# Editing a nanobody against a Streptomyces SUKH superfamily protein

Target, a SUKH superfamily protein from an unclassified Streptomyces: MITEEFRQSLARAREAIDSSEEWSIFNSVPAGVSRRPDLDAPEEYLDFLMAANGAIMGSVVILDRKYAEKSQGLISPNRVEVPEDPDDWFVVGKINENPMLVNRRDGSVWTYPDMLTSWWASRRFERVADSLAEFVSEQALGSGYLRITGSTETDEWWQLLRHLGNV

Starting nanobody, numbered sequentially along the chain: QVQLQESGGGLVQAGGSLRLSCAASGSTIVLYGMGWYRQAPGKEREFVAGILIFGKALYADSVKGRFTISRDNDTVYLQMNSLKPEDTAVYYCAATLSKYVNIESLYDYWGQGTQVTVSS

Folding the sequences together gives this model.
């Protein structure tokens, strides 16, 4: 769920990015949209957009409203193999070069975790979080970051997370 | 599958201005970064400017303060002011799925280039 605690955590990251010339080069947590988007998307993603209109958190990207509208063609039957009905999935962003999707039925977050094989050639499509808020709090902004991205402790985003006291 | 088309090149006197545009088409994948590179005759291609989808712009030292990169969806612009003869080059638009917009080898998509000539 997008709680007040979640919003404050995101705002602290935004402040750290915006106050640093170095971290602001490759990272962004913009202000949220002023009105709930009229977009066919998971409710938690719409709630996220109210807190931040997309985000670049190191190697994790959550799409802003405009790019979310443009990206759903990625799930066509000829491009991405997803379990069950393609209409049950929503492209919400990416981890490294791999798309990150939300399952519309239960809000879970999935990606192609294989870092050695291009995602369109990978047969590994795996659940990485039970919700978008959990993914952002525990992985993009938390101790799970190195594992999900394959980054090392010298990574510039990891250094921001240490600065915030999140890791 | 992504096609990049540059426009706005041409001949201009030193001290003048040009605005380059680059439109991306055919992509369903978000173009994480877009940028401009240039190549003068007999020289290696070099980074000019890059911009993330909603992040900060990055510039080569040789163009800071004179050039401004901006982006509207899948179209990127390069406003070039106070042009010098040494800015004469073919300017290439490029796009990457990487956050490192200043690393040439990470760019997957390239335009054909547009000639900019700055006369004395």
């Amino acid at each position: 769920m997008i709680t007040e605690e979640f919003r404050q955590s995101l705002a602290r990251a935004r402040e750290a990015i915006d106050s640093s010339e170095e971290w602001s080069i490759f990272n962004s947590v913009p202000a949220g949209v002023s009105r709930r988007p009229d977009l066919d998307a998971p409710e938690e993603y719409l709630d996220f957009l109210m807190a931040a209109n997309g985000a670049i958190m190191g190697s994790v990207v959550i799409l802003d409203r405009k790019y979310a509208e443009k990206s759903q063609g990625l799930i066509s039957p000829n491009r991405v193999e997803v379990p069950e009905d393609p209409d049950d999935w929503f492209v919400v962003g990416k981890i490294n070069e791999n798309p990150m999707l939300v399952n519309r039925r239960d809000g879970s977050v999935w990606t192609y975790p294989d870092m050695l094989t291009s995602w369109w050639a990978s047969r590994r499509f795996e659940r990485v979080a039970d919700s978008l808020a959990e993914f952002v709090s525990e992985q993009a902004l938390g101790s799970g970051y190195l594992r999900i991205t394959g980054s090392t402790e010298t990574d510039e985003w990891w250094q921001l997370l240490r600065h915030l006291g999140n890791v | 599958q992504v096609q990049l088309q540059e426009s706005g090149g041409g001949l201009v006197q030193a001290g003048g201005s040009l605005r380059l545009s680059c439109a991306a088409s055919g992509s369903t994948i978000v173009l994480y970064g877009m940028g401009w590179y240039r190549q003068a005759p007999g020289k290696e291609r070099e980074f000019v400017a890059g911009i993330l989808i909603f992040g900060k712009a990055l510039y080569a030292d040789s163009v800071k303060g004179r050039f401004t990169i901006s982006r509207d969806n899948d179209t990127v612009y390069l406003q070039m002011n106070s042009l010098k003869p040494e800015d004469t080059a073919v300017y290439y638009c490029a796009a990457t799925l990487s956050k490192y917009v200043n690393i040439e080898s990470l760019y997957d998509y390239w335009g054909q280039g547009t000639q900019v000539t700055v006369s004395s």

All structures and binding outcomes here come from computational prediction rather than measurement.

## Design 1: Tyr32→Phe, Ile53→Arg, Lys99→Arg

In the starting binder, our first parent, Tyr32 rests on target Ile56, Val61 and Lys94, and Ile53 on target Ile56 and Tyr67. Binder Lys99 meets target Phe26 and Gly58 and forms a salt bridge with Glu156.

Against the target, these edits make for a worse predicted binder. No reliable pose emerges, though burying arginine's charge at 53 may be costly.

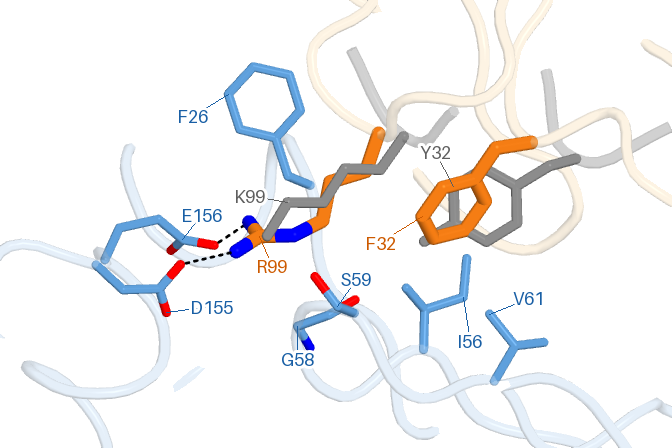
Lys99→Arg and Tyr32→Phe near target Phe26, Val61 and Glu156, with old side chains gray, new ones orange and target residues blue. Each close-up shows one of several predicted models, with close polar atoms joined by dashes; only those that persist from model to model count as bonds in the text.

## Design 2: Val30→Arg, Lys56→Arg, Val101→Phe

Binder Val30 touches target Leu63 and Tyr67, Lys56 meets target Ser24, and Val101 grazes target Phe26.

Should these edits be adopted, the target is expected to be held more weakly. The pose is uncertain, but arginine may suit Val30's greasy surroundings poorly.

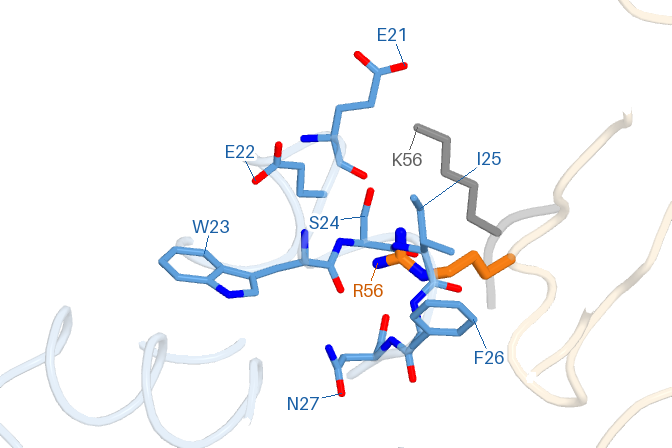
Lys56→Arg, overlaid on the parent's pose, near target Ser24 and Ile25.

## Design 3: Thr28→Asp, Leu52→Gly, Leu97→Glu, Tyr100→Ala

Binder Thr28 brushes target Ser71, Leu74 and Arg79, while Leu97 makes a backbone hydrogen bond with target Lys94. Binder Leu52 and Tyr100 lie against target Phe26, with Leu52 also reaching Ile56.

If these edits were made, binding would probably be compromised. The prediction settles on no pose; stripping cover from target Phe26 is one possible cause.

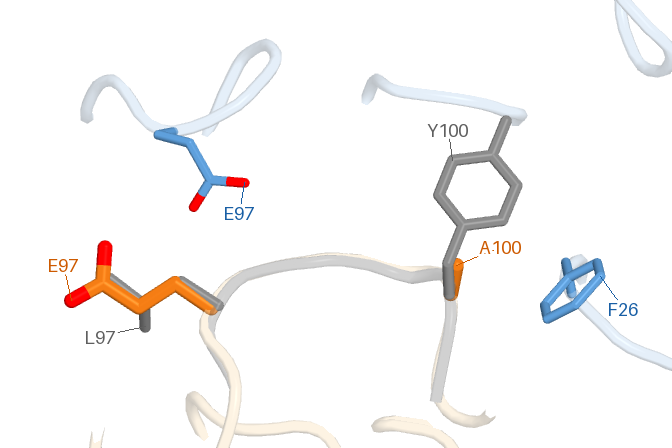
Leu97→Glu and Tyr100→Ala, overlaid on the parent's pose, with target Phe26 and Glu97.

## Design 4: Tyr32→Pro, Leu97→Phe, Ser98→Gly

Binder Tyr32 and Leu97 both engage target Lys94, while Ser98 has no lasting partner.

The edits make for a worse binder in the prediction. Its contacts are unresolved, but proline's rigidity and glycine's flexibility could both disturb the loops.

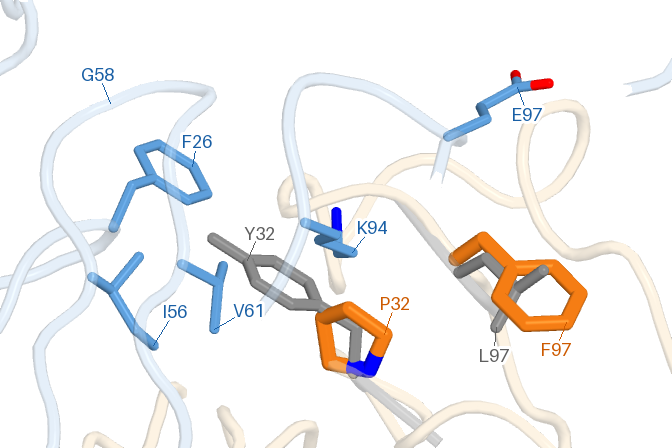
Tyr32→Pro and Leu97→Phe near target Val61, Lys94 and Glu97.

## Design 5: Phe54→Gln, Gly55→Arg, Tyr100→Arg

Binder Phe54 covers target Pro30, Gly54, Ala55, Ile56 and Asp64. Binder Gly55 makes no stable contact, and Tyr100 leans on target Phe26.

Should these edits be adopted, the predicted hold will be far weaker. No dependable pose results; trading two rings for polar chains plausibly sacrifices hydrophobic packing.

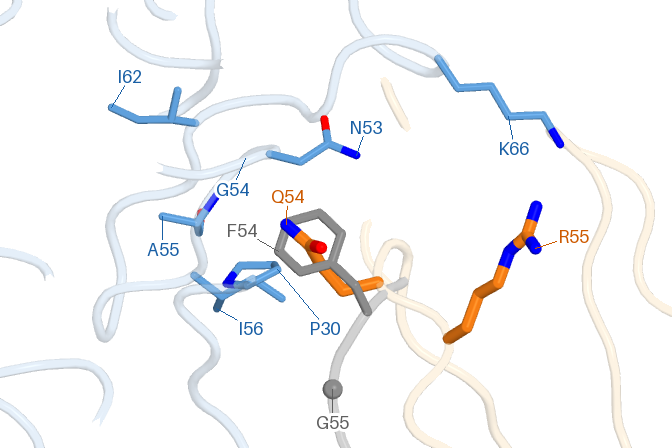
Phe54→Gln and Gly55→Arg near target Pro30, Ala55 and Ile56.

## Design 6: Val30→Ile, Leu52→Phe, Tyr100→Gln

Binder Val30 sits on target Leu63 and Tyr67, while Leu52 and Tyr100 share target Phe26.

If these edits were made, modelled binding would probably suffer. Without a trustworthy pose, contacts cannot tell us why.

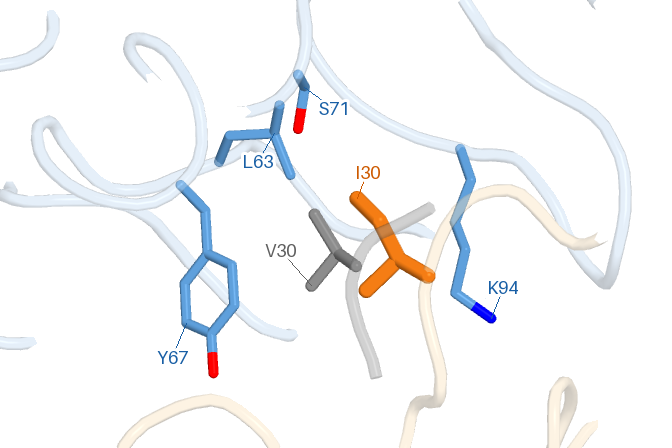
Val30→Ile near target Leu63, Tyr67 and Ser71.

## Design 7: Gly55→Leu, Leu58→Phe, Tyr100→Leu

Binder Gly55 lacks a regular partner, Leu58 touches target Ile25, and Tyr100 touches target Phe26.

Together the edits make for a far worse predicted binder, with no clear pose. Both large losses so far replace Gly55 and Tyr100, so the binder may need glycine's backbone freedom, tyrosine's ring, or both.

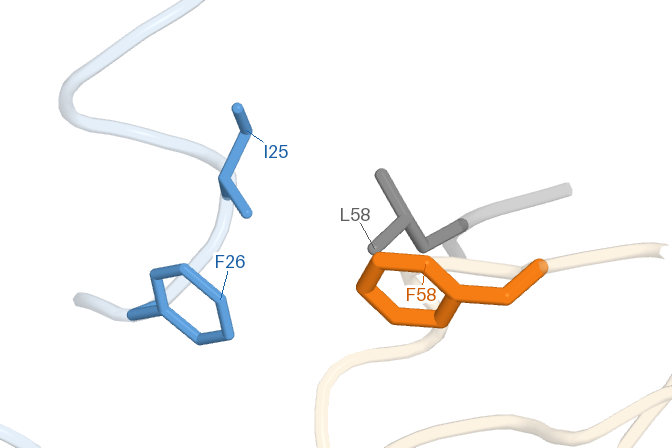
Leu58→Phe beside target Ile25 and Phe26.

## Design 8: Ile29→Val, Lys56→Arg, Lys99→Thr, Asn102→Phe

Binder Ile29 and Asn102 skim target Leu74 and Phe26, respectively. Binder Lys56 meets target Ser24, and Lys99 pairs with target Glu156.

With these edits adopted, the target is predicted to be held more weakly. Threonine cannot keep the salt bridge, but the unsettled pose leaves the cause open.

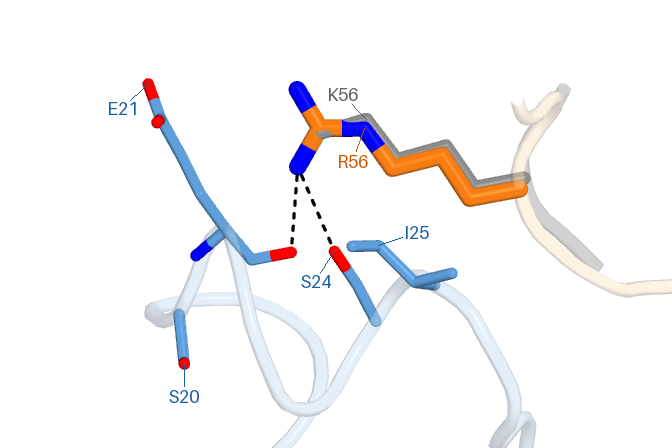
Lys56→Arg near target Glu21, Ser24 and Ile25.

## Design 9: Leu52→Met, Leu97→His, Lys99→His

The parent is still the starting binder. Its Leu52 contacts target Phe26 and Ile56, Leu97 bonds with target Lys94, and Lys99 reaches target Phe26, Gly58 and Glu156.

If these edits were made, predicted binding would be greatly improved, and this design becomes the parent. Binder His99 nestles against target Ile56 and Val61, hydrogen-bonding to Lys94 and the Gly58 backbone. Binder Met52 keeps target Phe26, while His97 only grazes target Lys94 and Glu97. A ring that both packs and bonds may suit position 99 better than a flexible charge, although no edit is tested alone.

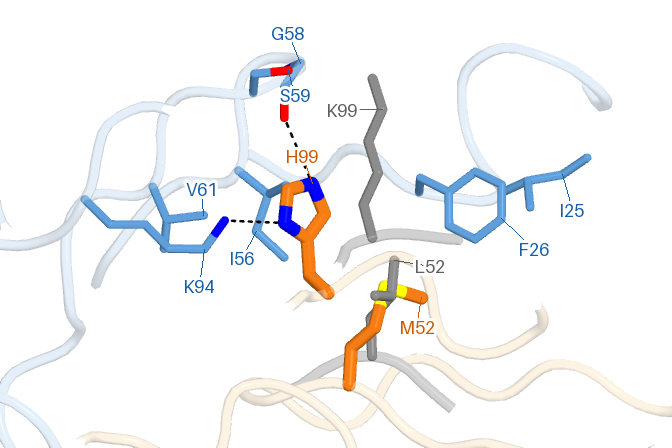
Lys99→His and Leu52→Met near target Phe26, Ile56, Gly58 and Lys94.

## Design 10: Thr28→Gly, Val30→Ile, Met52→Asn, Asn102→Gly

Binder Val30 and Met52 rest on target Leu63 and Phe26, respectively. Binder Thr28 brushes target Leu74, and Asn102 brushes target Phe26.

These edits make for a better predicted binder, and all are carried forward. Binder Ile30 spans target Leu63 and Ser71, while Asn52 and the glycines touch little. Binder Asp74 gains a salt bridge to target Lys70, and Tyr100 a hydrogen bond to the target's Gly58 backbone. Isoleucine's extra carbon may help, but design 6 shows it guarantees nothing.

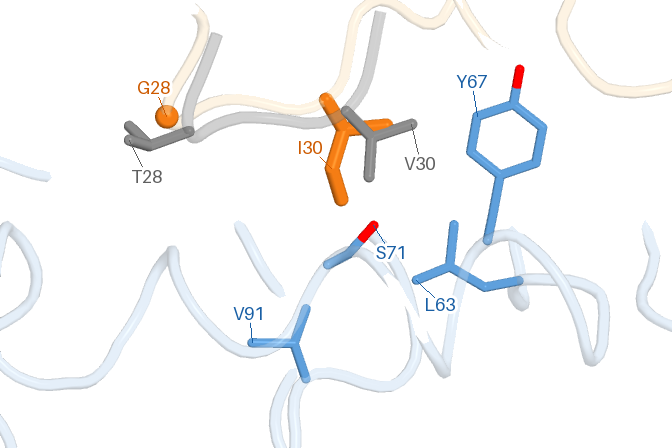
Val30→Ile and Thr28→Gly near target Leu63, Tyr67 and Ser71.

## Design 11: Tyr32→Val, Ile53→Phe, Phe54→Leu

Binder Tyr32 now contacts target Val61, Leu63 and Lys94, and Ile53 only target Tyr67. Binder Phe54 covers target Pro30, Gly54, Ala55, Ile56 and Val61.

Should these edits be adopted, the target is expected to be held more tightly, so this is the new parent. Binder Phe53 spreads across target Ile56, Val61, Leu63, Asp64 and Tyr67, while Val32 and Leu54 retain most of their predecessors' partners. Backbone hydrogen bonds appear between binder Ile30 and target Lys94, and binder Leu31 and target Tyr67. Smaller neighbours may let one ring fill this largely hydrophobic patch.

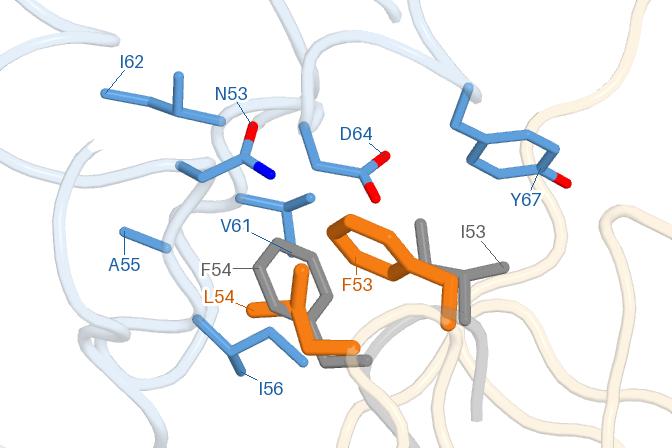
Phe54→Leu and Ile53→Phe near target Ile56, Val61 and Tyr67.

## Design 12: Ile30→Val, Val32→Tyr, Phe53→Ile, Leu54→Phe

These edits restore the previous residues on that patch and shorten binder Ile30, which touches target Leu63, Tyr67 and Lys94.

If they were made, computed binding would be severely compromised. Binder Ile53 reaches only target Tyr67, Val30 shifts to target Ser71, and both new backbone bonds vanish. This suggests the parent's side chains fit as a set.

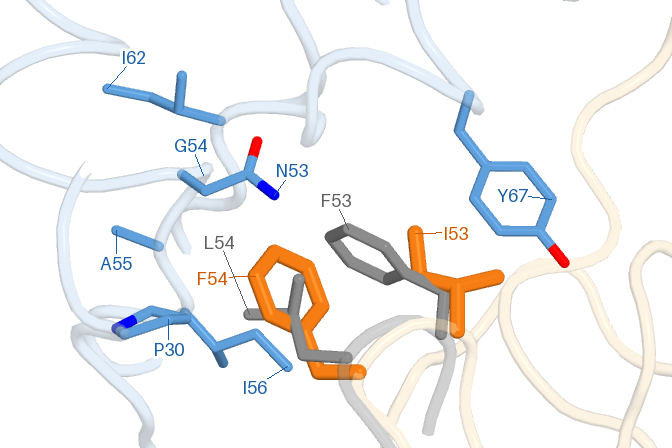
Leu54→Phe and Phe53→Ile near target Pro30, Ile56 and Tyr67.

## Design 13: Gly28→Asp, Ile30→Val, Val32→Phe

Binder Gly28 skims target Leu74, Arg79 and Trp119. Binder Ile30 meets target Leu63, Tyr67 and Lys94, and Val32 target Val61 and Lys94.

The edits make for a far worse predicted binder. No convincing pose forms, though a ring at 32 might crowd binder Phe53.

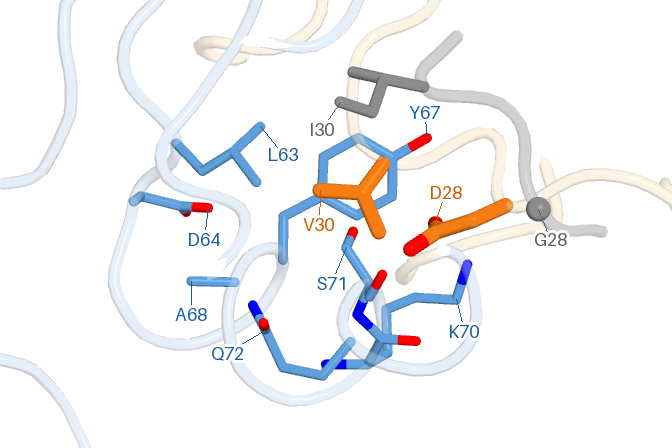
Ile30→Val and Gly28→Asp, overlaid on the parent's pose, near target Leu63, Tyr67 and Ser71.

## Design 14: Ile30→Arg, Leu31→Phe, Phe53→Tyr

All three binder residues engage target Tyr67, Leu31 through a backbone bond; Ile30 and Phe53 also share target Leu63.

Should these edits be adopted, the modelled hold will be far weaker. The pose is unreliable, but a charge and a hydroxyl may be hard to bury here.

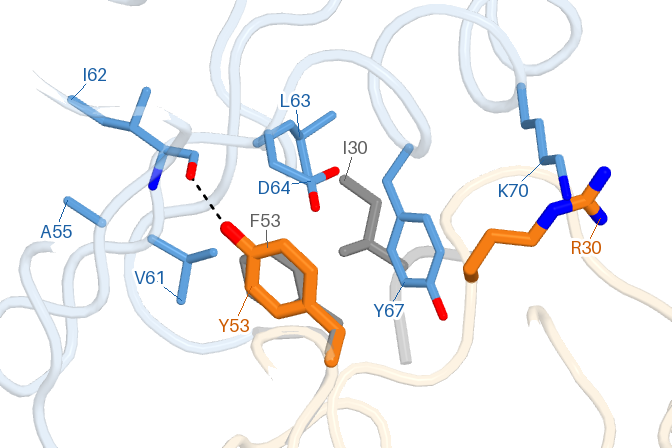
Phe53→Tyr and Ile30→Arg near target Val61, Leu63 and Tyr67.

## Design 15: Val32→Pro, Phe53→Asn, Leu58→Val

Binder Val32 and Phe53 cover the patch around target Val61, and Leu58 touches target Ile25.

If these edits were made, predicted binding would fall sharply. New contacts cannot be assigned, but small, polar asparagine seems a poor substitute for the ring.

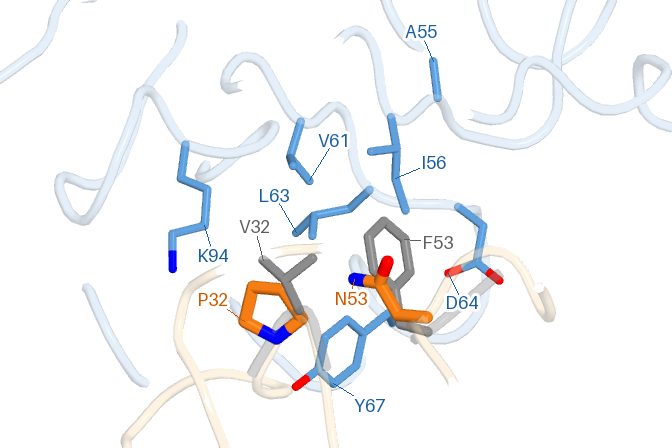
Phe53→Asn and Val32→Pro, overlaid on the parent's pose, near target Val61, Tyr67 and Lys94.

## Design 16: Ser27→Trp, Asn52→Trp, Phe53→Val

Binder Ser27 makes a backbone hydrogen bond with target Arg79, Asn52 rests on target Ile56, and Phe53 fills the hydrophobic patch.

Against the target, this makes for a far worse computed binder. Binder Trp27 meets target Arg79 and Trp120, and Trp52 target Ile25, Phe26 and Ile56, but Val53 keeps only target Tyr67. Added bulk elsewhere apparently cannot repay the lost central packing.

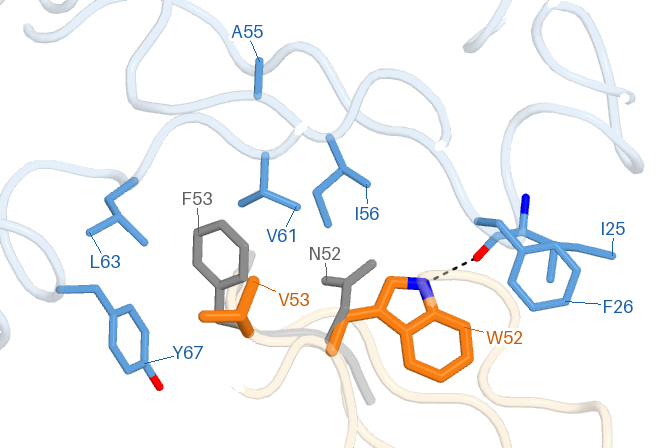
Phe53→Val and Asn52→Trp near target Phe26, Ile56 and Tyr67.

## Design 17: Ile30→Leu, Asn52→Gln, Val101→Ala

Binder Ile30 contacts target Leu63, Tyr67 and Lys94, Asn52 touches target Ile56, and Val101 lies against target Phe26.

Should these edits be adopted, the target is predicted to be held far more weakly. Binder Leu30 keeps its packing partners and Gln52 bonds to the target's Phe26 backbone, but Ala101 loses contact. The backbone bonds at binder positions 30 and 31 disappear, as does Val32's packing. Even conservative edits may unseat a loop.

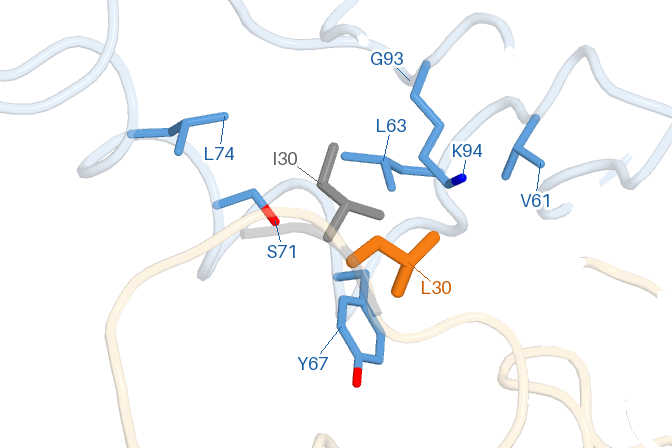
Ile30→Leu near target Leu63, Tyr67 and Lys94.

## The best design

Design 11, which includes the edits of designs 9 and 10, is predicted to bind far better than the start.

Its sequence: QVQLQESGGGLVQAGGSLRLSCAASGSGIILVGMGWYRQAPGKEREFVAGINFLGKALYADSVKGRFTISRDNDTVYLQMNSLKPEDTAVYYCAATHSHYVGIESLYDYWGQGTQVTVSS

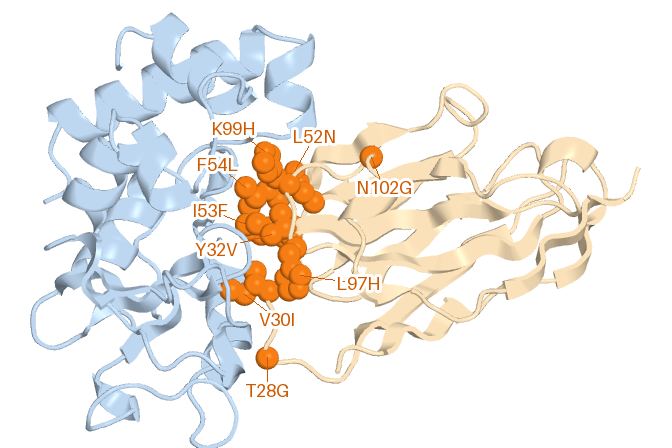
The whole complex, with the target pale blue, the binder pale orange and side chains that differ from the start as orange spheres.

## What this target wants

The predictions favor phenylalanine at binder position 53, covering target Ile56, Val61, Leu63 and Tyr67, flanked by the binder's aliphatic Ile30, Val32 and Leu54. They also favor histidine at binder positions 97 and 99, where the best design hydrogen-bonds to target Lys94, Gly58 and Glu156. Binder Tyr100 and Val101 give target Phe26 hydrophobic cover, and framework Asp74 pairs with target Lys70.

Because edits come in groups, these individual preferences remain inferences. The predictions disfavor designs that shrink binder Phe53 or make it polar, put arginine at 30 or proline at 32, pair a ring at 32 with Phe53, replace Gly55 or Tyr100, or lose the backbone bonds at 30 and 31.